The target is an EthD domain-containing protein: MFKLITLLKRRPGMTREAFRDHYESRHRLIGEKYLTGFADHYVRRYVEPLPGGGEPGHDVIMEIWLPDRARFEALMRRLAEPEAAAEIAEDEERLFDRAATLTFTVSEVASVMN

The starting nanobody, numbered sequentially along the chain, is: EVQLVESGGGLVQPGGSLRLSCAASGFTFSNYFMSWVRQAPGKGLEWIGVILQDGDAFYNPSLKSLVTISRDNSKNTLYLQMNSLRAEDTATYYCARVLFFASAASPPGLGIWGQGTTVTVSS

Computed backbone of the complex, before any changes:
């Protein structure tokens, strides 16, 4: 299981509300178009700033889960196709501060609660 | 501010080997997946593979036996080792920073891709 984590920051000058509205009404649909059939999970976790805290470094923790290496390779190959790459990049340019984007994998260890 | 500069291309005989380099600056190289793509004359882009921050690499199955991707995070450098080169491997080779989903998200010159280095395989 590969769990890809991407930390995302909205474009300078966007409100959190405008960012979330665009992400869920447009970019999410592009993501679903290319991830369906490949990913087991596609989740956007919006950061909710606590009162009195500073500006968070990122606005979204986005997760994509892939069952194995073969599925990860297939997804990366699909996303590298010129038409897919162009569509994704065009919308990312409207939405994200691309310089702030970080993508990595995690290992998950869970406690049993009870 | 983001710059990716490919080098190491040139003329090579069939059966030869070549190592391409990509020097990165203007971003924290060790935070990103990195990718190689190529474009043969008159052809579309072909994805070669992607390498994660820890050096784990994933390849286009049709090229897996011919190429090895590596990175040196301390030197901000990405590498492509190619072996047993054939005439069909003649192409311009680009390195790319992977942003979000796309390993080849922008055309060359838009700040995600380098300018490319040309490999010519001929007898």
């Amino acid at each position: 299981m590969f769990k890809l984590i991407t930390l995302l920051k909205r474009r300078p000058g966007m409100t959190r509300e405008a960012f979330r509205d665009h992400y869920e009404s447009r970019h999410r649909l592009i993501g679903e178009k290319y991830l369906t059939g490949f990913a087991d999970h596609y989740v956007r976790r919006y950061v909710e700033p606590l009162p009195g805290g500073g500006e968070p470094g990122h606005d979204v923790i986005m997760e994509i889960w892939l069952p194995d290496r073969a599925r990860f390779e297939a997804l990366m190959r699909r996303l590298a196709e010129p038409e897919a790459a162009a569509e994704i990049a065009e919308d990312e340019e409207r939405l994200f501060d691309r310089a702030a984007t970080l993508t990595f994998t995690v290992s998950e260890v869970a406690s049993v609660m009870n | 501010e983001v710059q990716l500069v490919e080098s190491g291309g040139g003329l090579v005989q069939p059966g030869g080997s070549l190592r391409l380099s990509c020097a990165a600056s203007g971003f924290t190289f060790s935070n990103y997946f990195m990718s190689w793509v190529r474009q043969a004359p008159g052809k579309g882009l072909e994805w070669i593979g992607v390498i994660l921050q820890d050096g784990d690499a994933f390849y286009n199955p049709s090229l897996k036996s011919l190429v090895t991707i590596s990175r040196d995070n301390s030197k901000n450098t990405l590498y492509l080792q190619m072996n047993s080169l054939r005439a069909e491997d003649t192409a311009t080779y680009y390195c790319a920073r992977v942003l979000f989903f796309a390993s080849a998200a922008s055309p060359p010159g838009l700040g995600i891709w380098g300018q490319g280095t040309t490999v010519t395989v001929s007898s």

Every structure and binding outcome here comes from a model, and none has been measured.

## Design 1: F101W, P108E

In the binder's CDR3, F101 packs against target L35, M62, I64, L79 and I88, while P108 makes no lasting contact. Predicted binding with F101W and P108E improves, and this becomes the current lead.

W101 keeps most of those partners, trading M62 for G31, and binder G109 gains a backbone hydrogen bond to target R98. E108 finds no stable partner, so the larger ring may be filling a hydrophobic pocket better, though the edits are not tested separately.

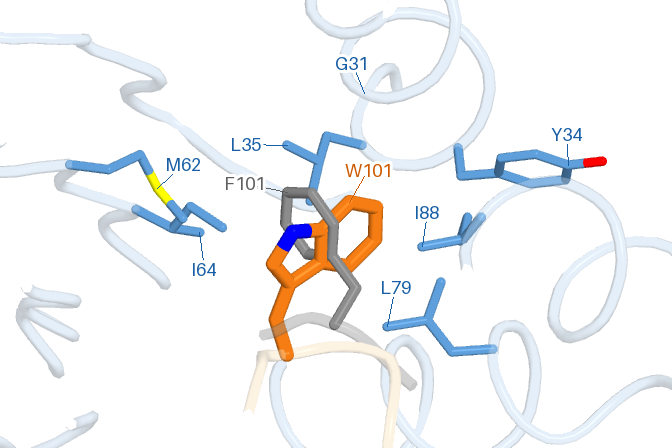
F101W among target L35, M62, I64, L79 and I88, with the old side chain gray, the new one orange and target residues blue. In every panel, a dashed line is a polar contact in that particular model; the discussion ignores those that don't recur across predictions.

## Design 2: F58R, Y59R

In CDR2, F58 lies against target F2, R69, F72 and E73, and Y59 makes a backbone hydrogen bond to E73. The model estimates that F58R with Y59R greatly diminishes binding, so the lead stands.

No reliable pose emerges. Adding positive charges near target R69 is a plausible liability, but there are no contacts to check that against.

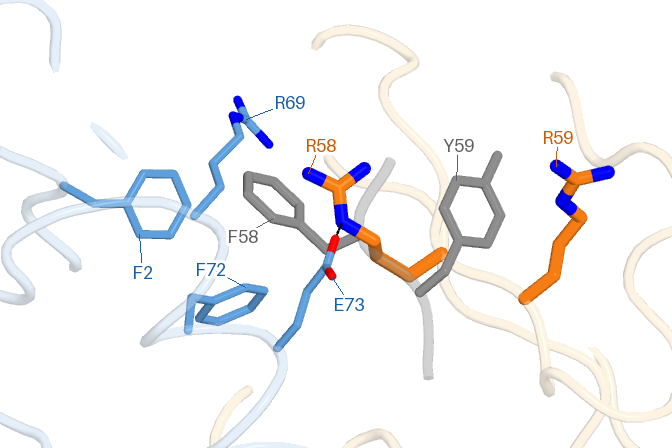
F58R and Y59R with target F2, R69, F72 and E73.

## Design 3: L52Y, A102F, G109T

Binder L52 grazes target F72 and T105, A102 rests on target I88, and G109 has its backbone bond to target R98. Set against the current lead, this variant is predicted to be a far weaker binder and is dropped.

The nanobody shifts. Y52 meets target F2, R69 and F72 and hydrogen-bonds to E73, F102 lands on target M76 and A80, and T109 only brushes R98. The added bulk probably cannot fit the earlier pose.

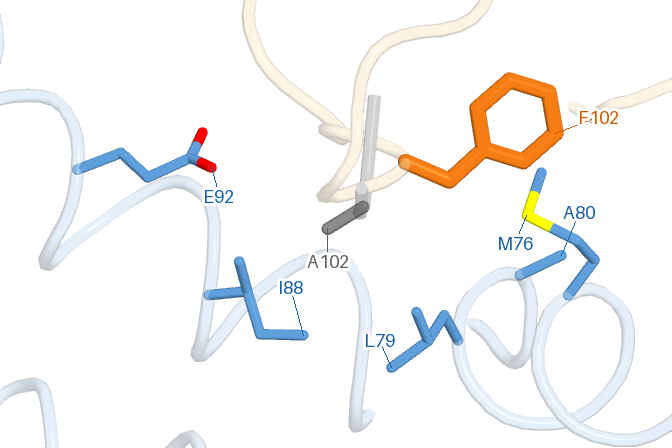
A102F with target M76, L79, A80 and I88.

## Design 4: F33Y, F100L, L110M

F33 in CDR1 sits on target T103 and F104. In CDR3, F100 contacts target T6, L8, M62, E92, F96 and T101, and L110 just reaches R98. Modelled binding with these edits worsens sharply, and none is kept.

The model cannot place the variant with confidence, so the contacts offer no explanation.

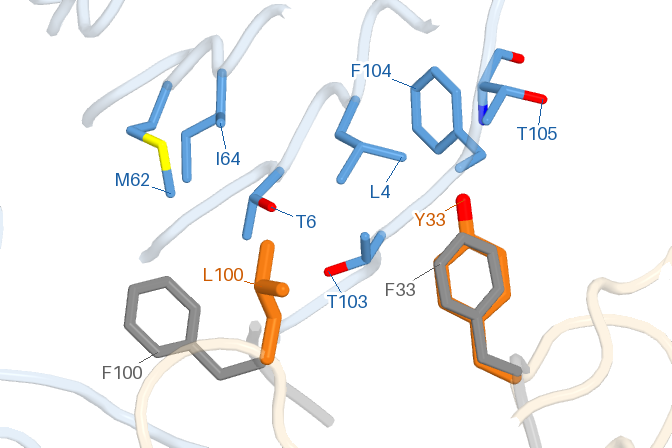
F100L and F33Y, laid onto the earlier design's pose, with target L4, T6, M62, T103 and F104.

## Design 5: F58W, F100V, L110D

These edits alter binder F58, on the target's R69–E73 helix, F100, beside target T6 and E92, and L110, at the edge of target R98. By the model's estimate they severely diminish binding, leaving Design 1 in the lead.

Again the pose is uncertain. With CDR2 and CDR3 changed together, no single edit can take the blame.

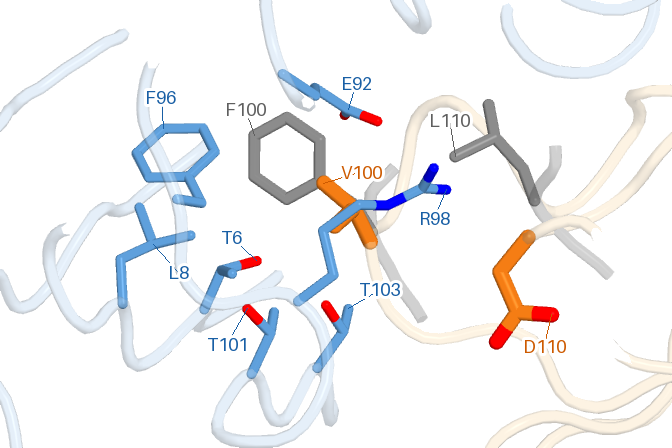
F100V and L110D with target T6, L8, E92, F96 and R98.

## Design 6: A57Q, A105W, S106F

Binder A57 makes a backbone hydrogen bond to target R69, while A105 and S106 touch target A80 and A85, respectively. The variant is a weaker predicted binder than the current lead and is set aside.

Q57 keeps the backbone bond. W105 spreads over target F72, M76 and L79, and F106 over L79, A80 and A85, but binder framework W47 loses target R77 and A80. The large rings may win their contacts by displacing existing ones.

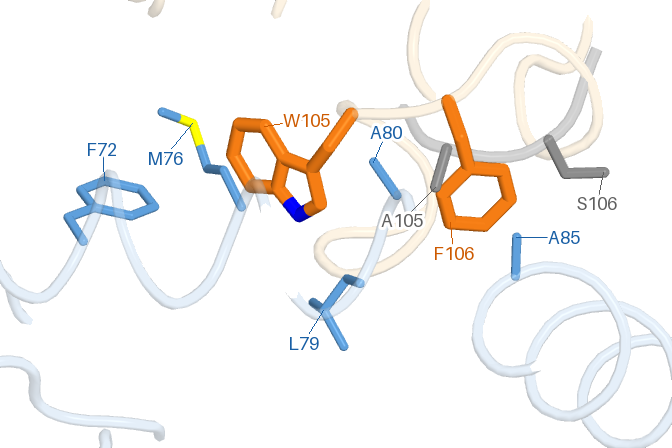
A105W and S106F with target F72, M76, L79, A80 and A85.

## Design 7: F100G, A105G

Glycines replace binder F100, which spans target T6, L8, M62, E92, F96 and T101, and A105, which leans on target A80. Computed binding with F100G and A105G improves, making this the current lead.

G100 merely skims target T101 and T103, and G105 skims M76, L79 and A80, so the contacts do not explain the gain. Perhaps the loop was crowded, or glycine allows it a more comfortable backbone conformation.

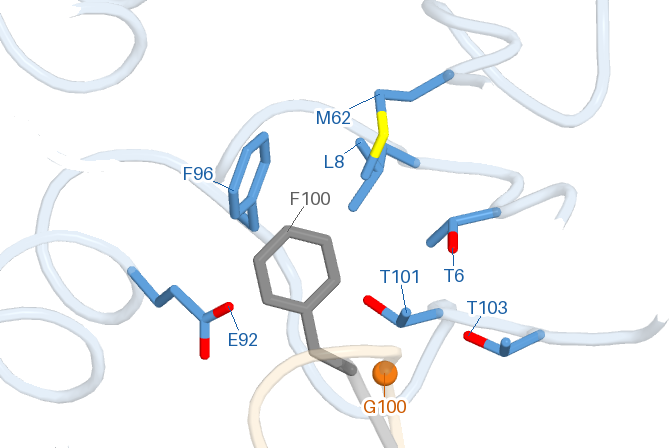
F100G with target T6, L8, M62, E92, F96 and T101.

## Design 8: L99V, G100S, S103V

Binder L99 packs against target R98, G100 lightly touches target T101 and T103, and S103 has no consistent partner. The model estimates that these edits boost binding, and all three carry forward as the current lead.

V99 stays on R98, S100 hydrogen-bonds to target E92, and V103 settles on target A85 and I88. Binder W101 gives up target L35 but gains F72 and a hydrogen bond to T6. A hydroxyl facing a carboxylate and a valine on a nonpolar helix face are both likely contributors.

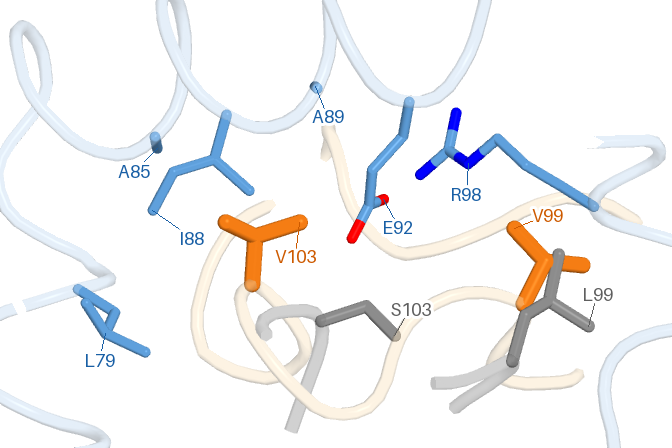
S103V and L99V with target A85, I88, E92 and R98.

## Design 9: F58Y, V99L

Binder F58 now covers target R69, F72, E73 and M76, and V99 lies on target R98. Against the current lead, the F58Y and V99L variant is expected to bind more weakly and is not kept.

L99 still contacts R98, but Y58 retains only F72 and E73, and binder E108 leaves target A85. The hydroxyl may unseat the ring, although the return to leucine could also matter.

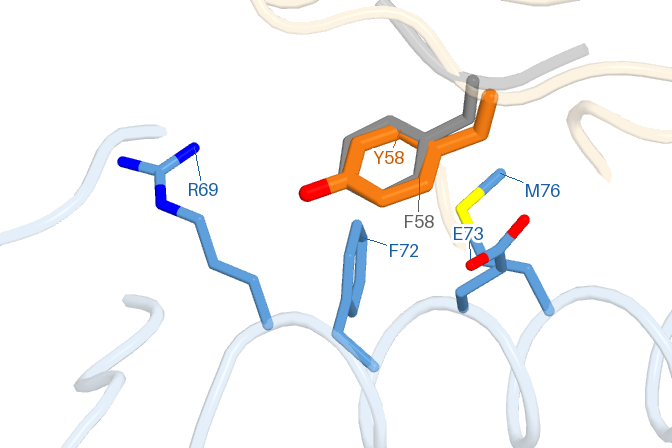
F58Y with target R69, F72, E73 and M76.

## Design 10: V50P, F58S

Binder V50 touches target M76, on the same helix that F58 covers. Predicted binding with V50P and F58S worsens greatly, and the lead is unchanged.

P50 still reaches M76, but S58 disengages and binder A57 loses its bond to target R69. Binder D54 gains a salt bridge to R69, while D56 ends up near the like-charged target E73. Lost packing and repulsion probably outweigh the new bridge, and proline may distort the backbone.

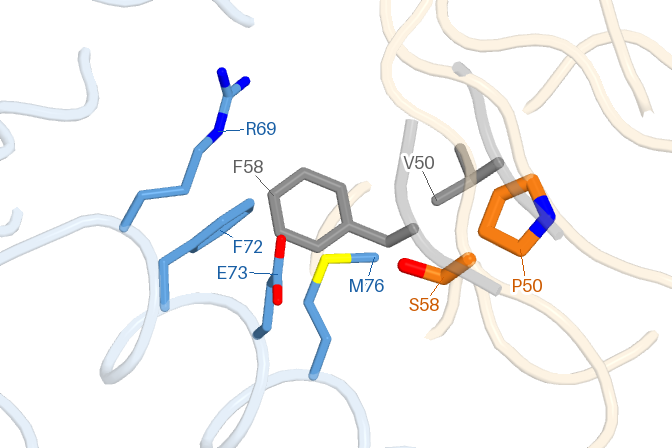
F58S and V50P with target R69, F72, E73 and M76.

## Design 11: F33W, F58P

Binder F33 rests on target T103, and F58 on target R69, F72, E73 and M76. The model estimates that F33W with F58P leaves binding about the same, so Design 8 remains the lead.

P58 keeps only M76, and binder A57 and W101 lose their hydrogen bonds. W33, however, packs against target L4, F72 and T103 and bonds to the T103 backbone, and binder R97 bonds to the backbone of target A99. These gains may offset the losses along the helix.

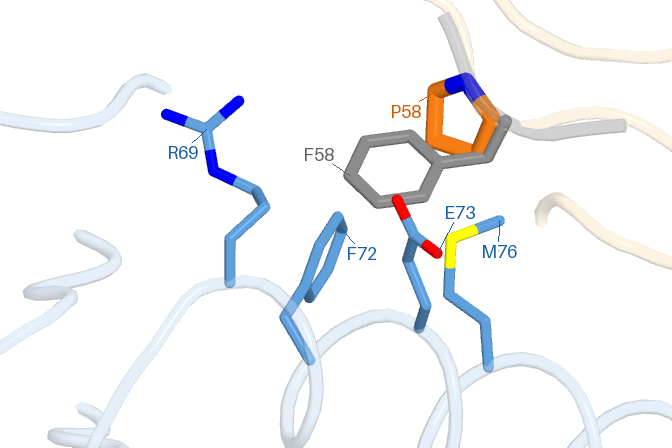
F58P with target R69, F72, E73 and M76.

## Design 12: S100H, V103D

Binder S100 hydrogen-bonds to target E92, and V103 sits on target A85 and I88. This variant is modelled as a much weaker binder than the current lead and is discarded.

The pose moves. H100 still bonds to E92, but D103 leaves the nonpolar patch for a salt bridge with target R98, close to the acidic E92, and binder V99 loses R98. Repulsion and lost hydrophobic packing are the likely costs.

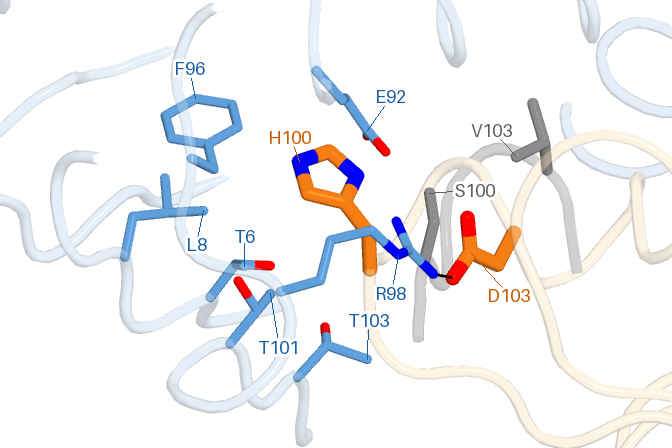
S100H and V103D with target T6, E92, R98 and T101.

## Design 13: L52K, V99Y, V103L

Binder L52 brushes target F2 and F72, V99 contacts target R98, and V103 contacts target A85 and I88. Computed binding with these edits falls steeply, and none carries forward.

K52 hydrogen-bonds to target T105, Y99 stays on R98, and L103 extends to target A89. Yet binder W101 loses its bond to target T6, and binder D56 and E108 stop packing against R69 and A85. The larger side chains seem to disturb the fit elsewhere.

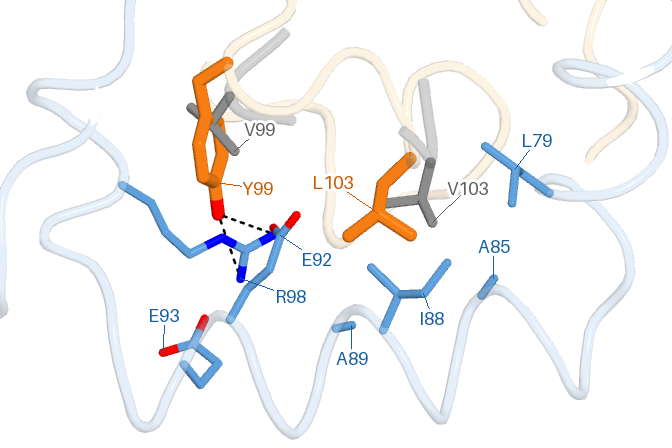
V103L and V99Y with target A85, I88, A89 and R98.

## Design 14: F58W, W101V, G109S

Binder W101 nestles among target L4, T6, I64, F72, L75, L79 and T103, hydrogen-bonding to T6. Binder F58 covers the target's R69–M76 stretch, and G109 grazes target R98. The model estimates that these edits greatly diminish binding, so the lead stays.

There is no trustworthy pose. Valine would presumably leave much of the tryptophan's pocket empty, but F58W, also present in Design 5, may contribute.

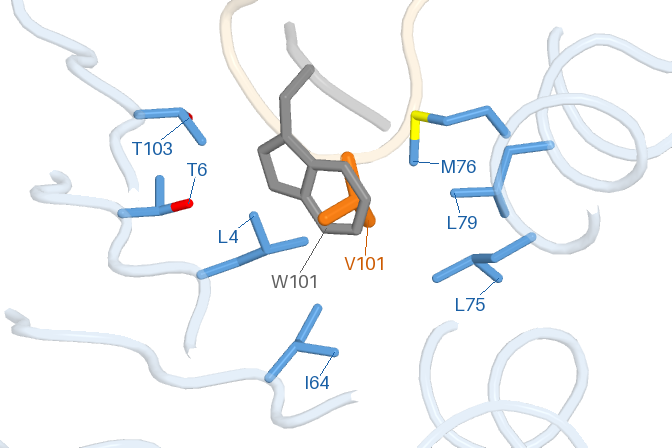
W101V with target L4, T6, I64, L75 and L79.

## Design 15: R97Y, A102G

Binder R97 just reaches target A99, and A102 lightly contacts target L79, I88 and E92. Beside the current lead, this variant is a far weaker predicted binder and is dropped.

Y97 has no stable contact, and G102 only skims L79. Binder W101 exchanges target L4 and its T6 bond for G31 and a bond to H27. This suggests that one or both edited residues help position the loop despite their slight contact.

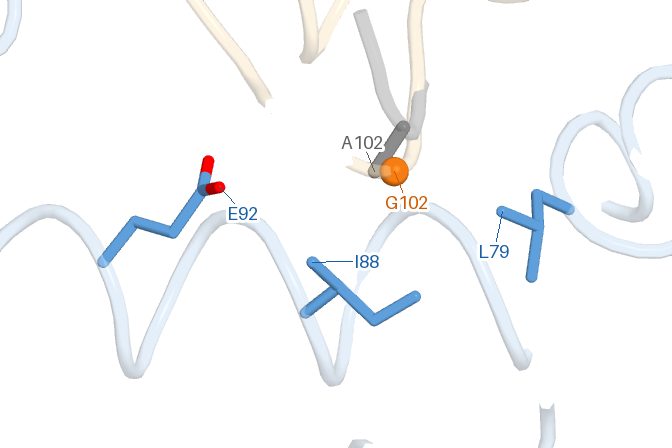
A102G with target L79, I88 and E92.

## Design 16: F58Y, A102M, V103E

Binder F58 lies on target R69, F72, E73 and M76, A102 borders target L79, I88 and E92, and V103 rests on A85 and I88. Predicted binding with these edits is much worse, and the lead holds.

Y58 again keeps only F72 and E73, and binder A57 loses its R69 bond. M102 packs against I88, while E103 bridges to target R98 but sits near target E92. As in Design 12, an acid here probably suffers repulsion, though the other edits could share the cost.

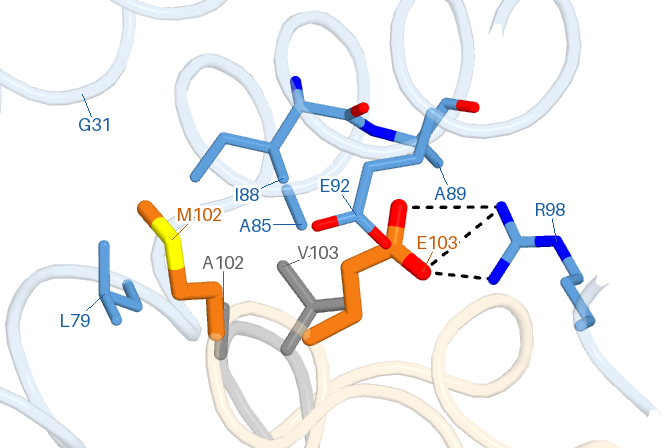
V103E and A102M with target I88, A89, E92 and R98.

## What the predictions favor

The best overall is Design 8, which has a confidently modelled interface and is predicted to bind far better than the start. It carries L99V, F100S, F101W, S103V, A105G and P108E, all in CDR3.

Its sequence is: EVQLVESGGGLVQPGGSLRLSCAASGFTFSNYFMSWVRQAPGKGLEWIGVILQDGDAFYNPSLKSLVTISRDNSKNTLYLQMNSLRAEDTATYYCARVVSWAVAGSPEGLGIWGQGTTVTVSS

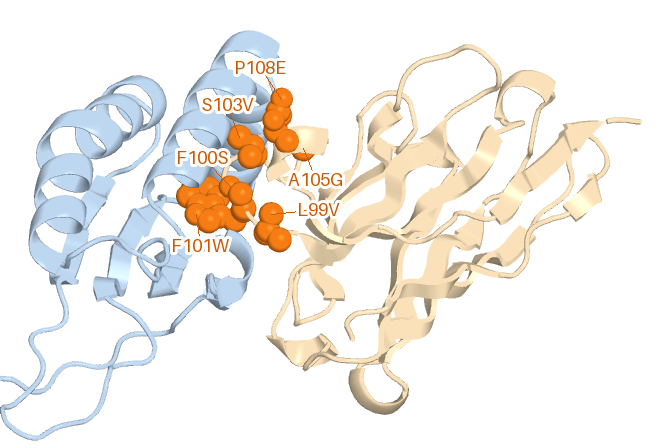
The whole final complex, with the target pale blue, the binder pale orange and side chains that differ from the start as orange spheres.

Because every design combines edits, these preferences are inferences. The predictions favor tryptophan at binder position 101, filling the hydrophobic pocket between the target's strands and helices, with compact residues around it. These are valine at 99 against target R98, serine at 100 bonding to target E92, alanine at 102, valine at 103 on target A85 and I88, and glycine at 105.

In CDR2, they favor phenylalanine at 58 on the target's R69–M76 helix, supported by V50 on M76 and by the D56 salt bridge and A57 backbone bond to R69. Other residues at 58 accompany weaker predicted binding, except proline when paired with F33W. An aromatic residue at binder 33 and a hydrogen bond from Q53 hold the target strand at T103.

The predictions argue against acids at binder 103 near target E92, added bulk at 52, 102, 105 and 106, and shrinking W101. They also counsel caution with lightly contacting residues such as binder R97 and A102, which may set the shape of the loop.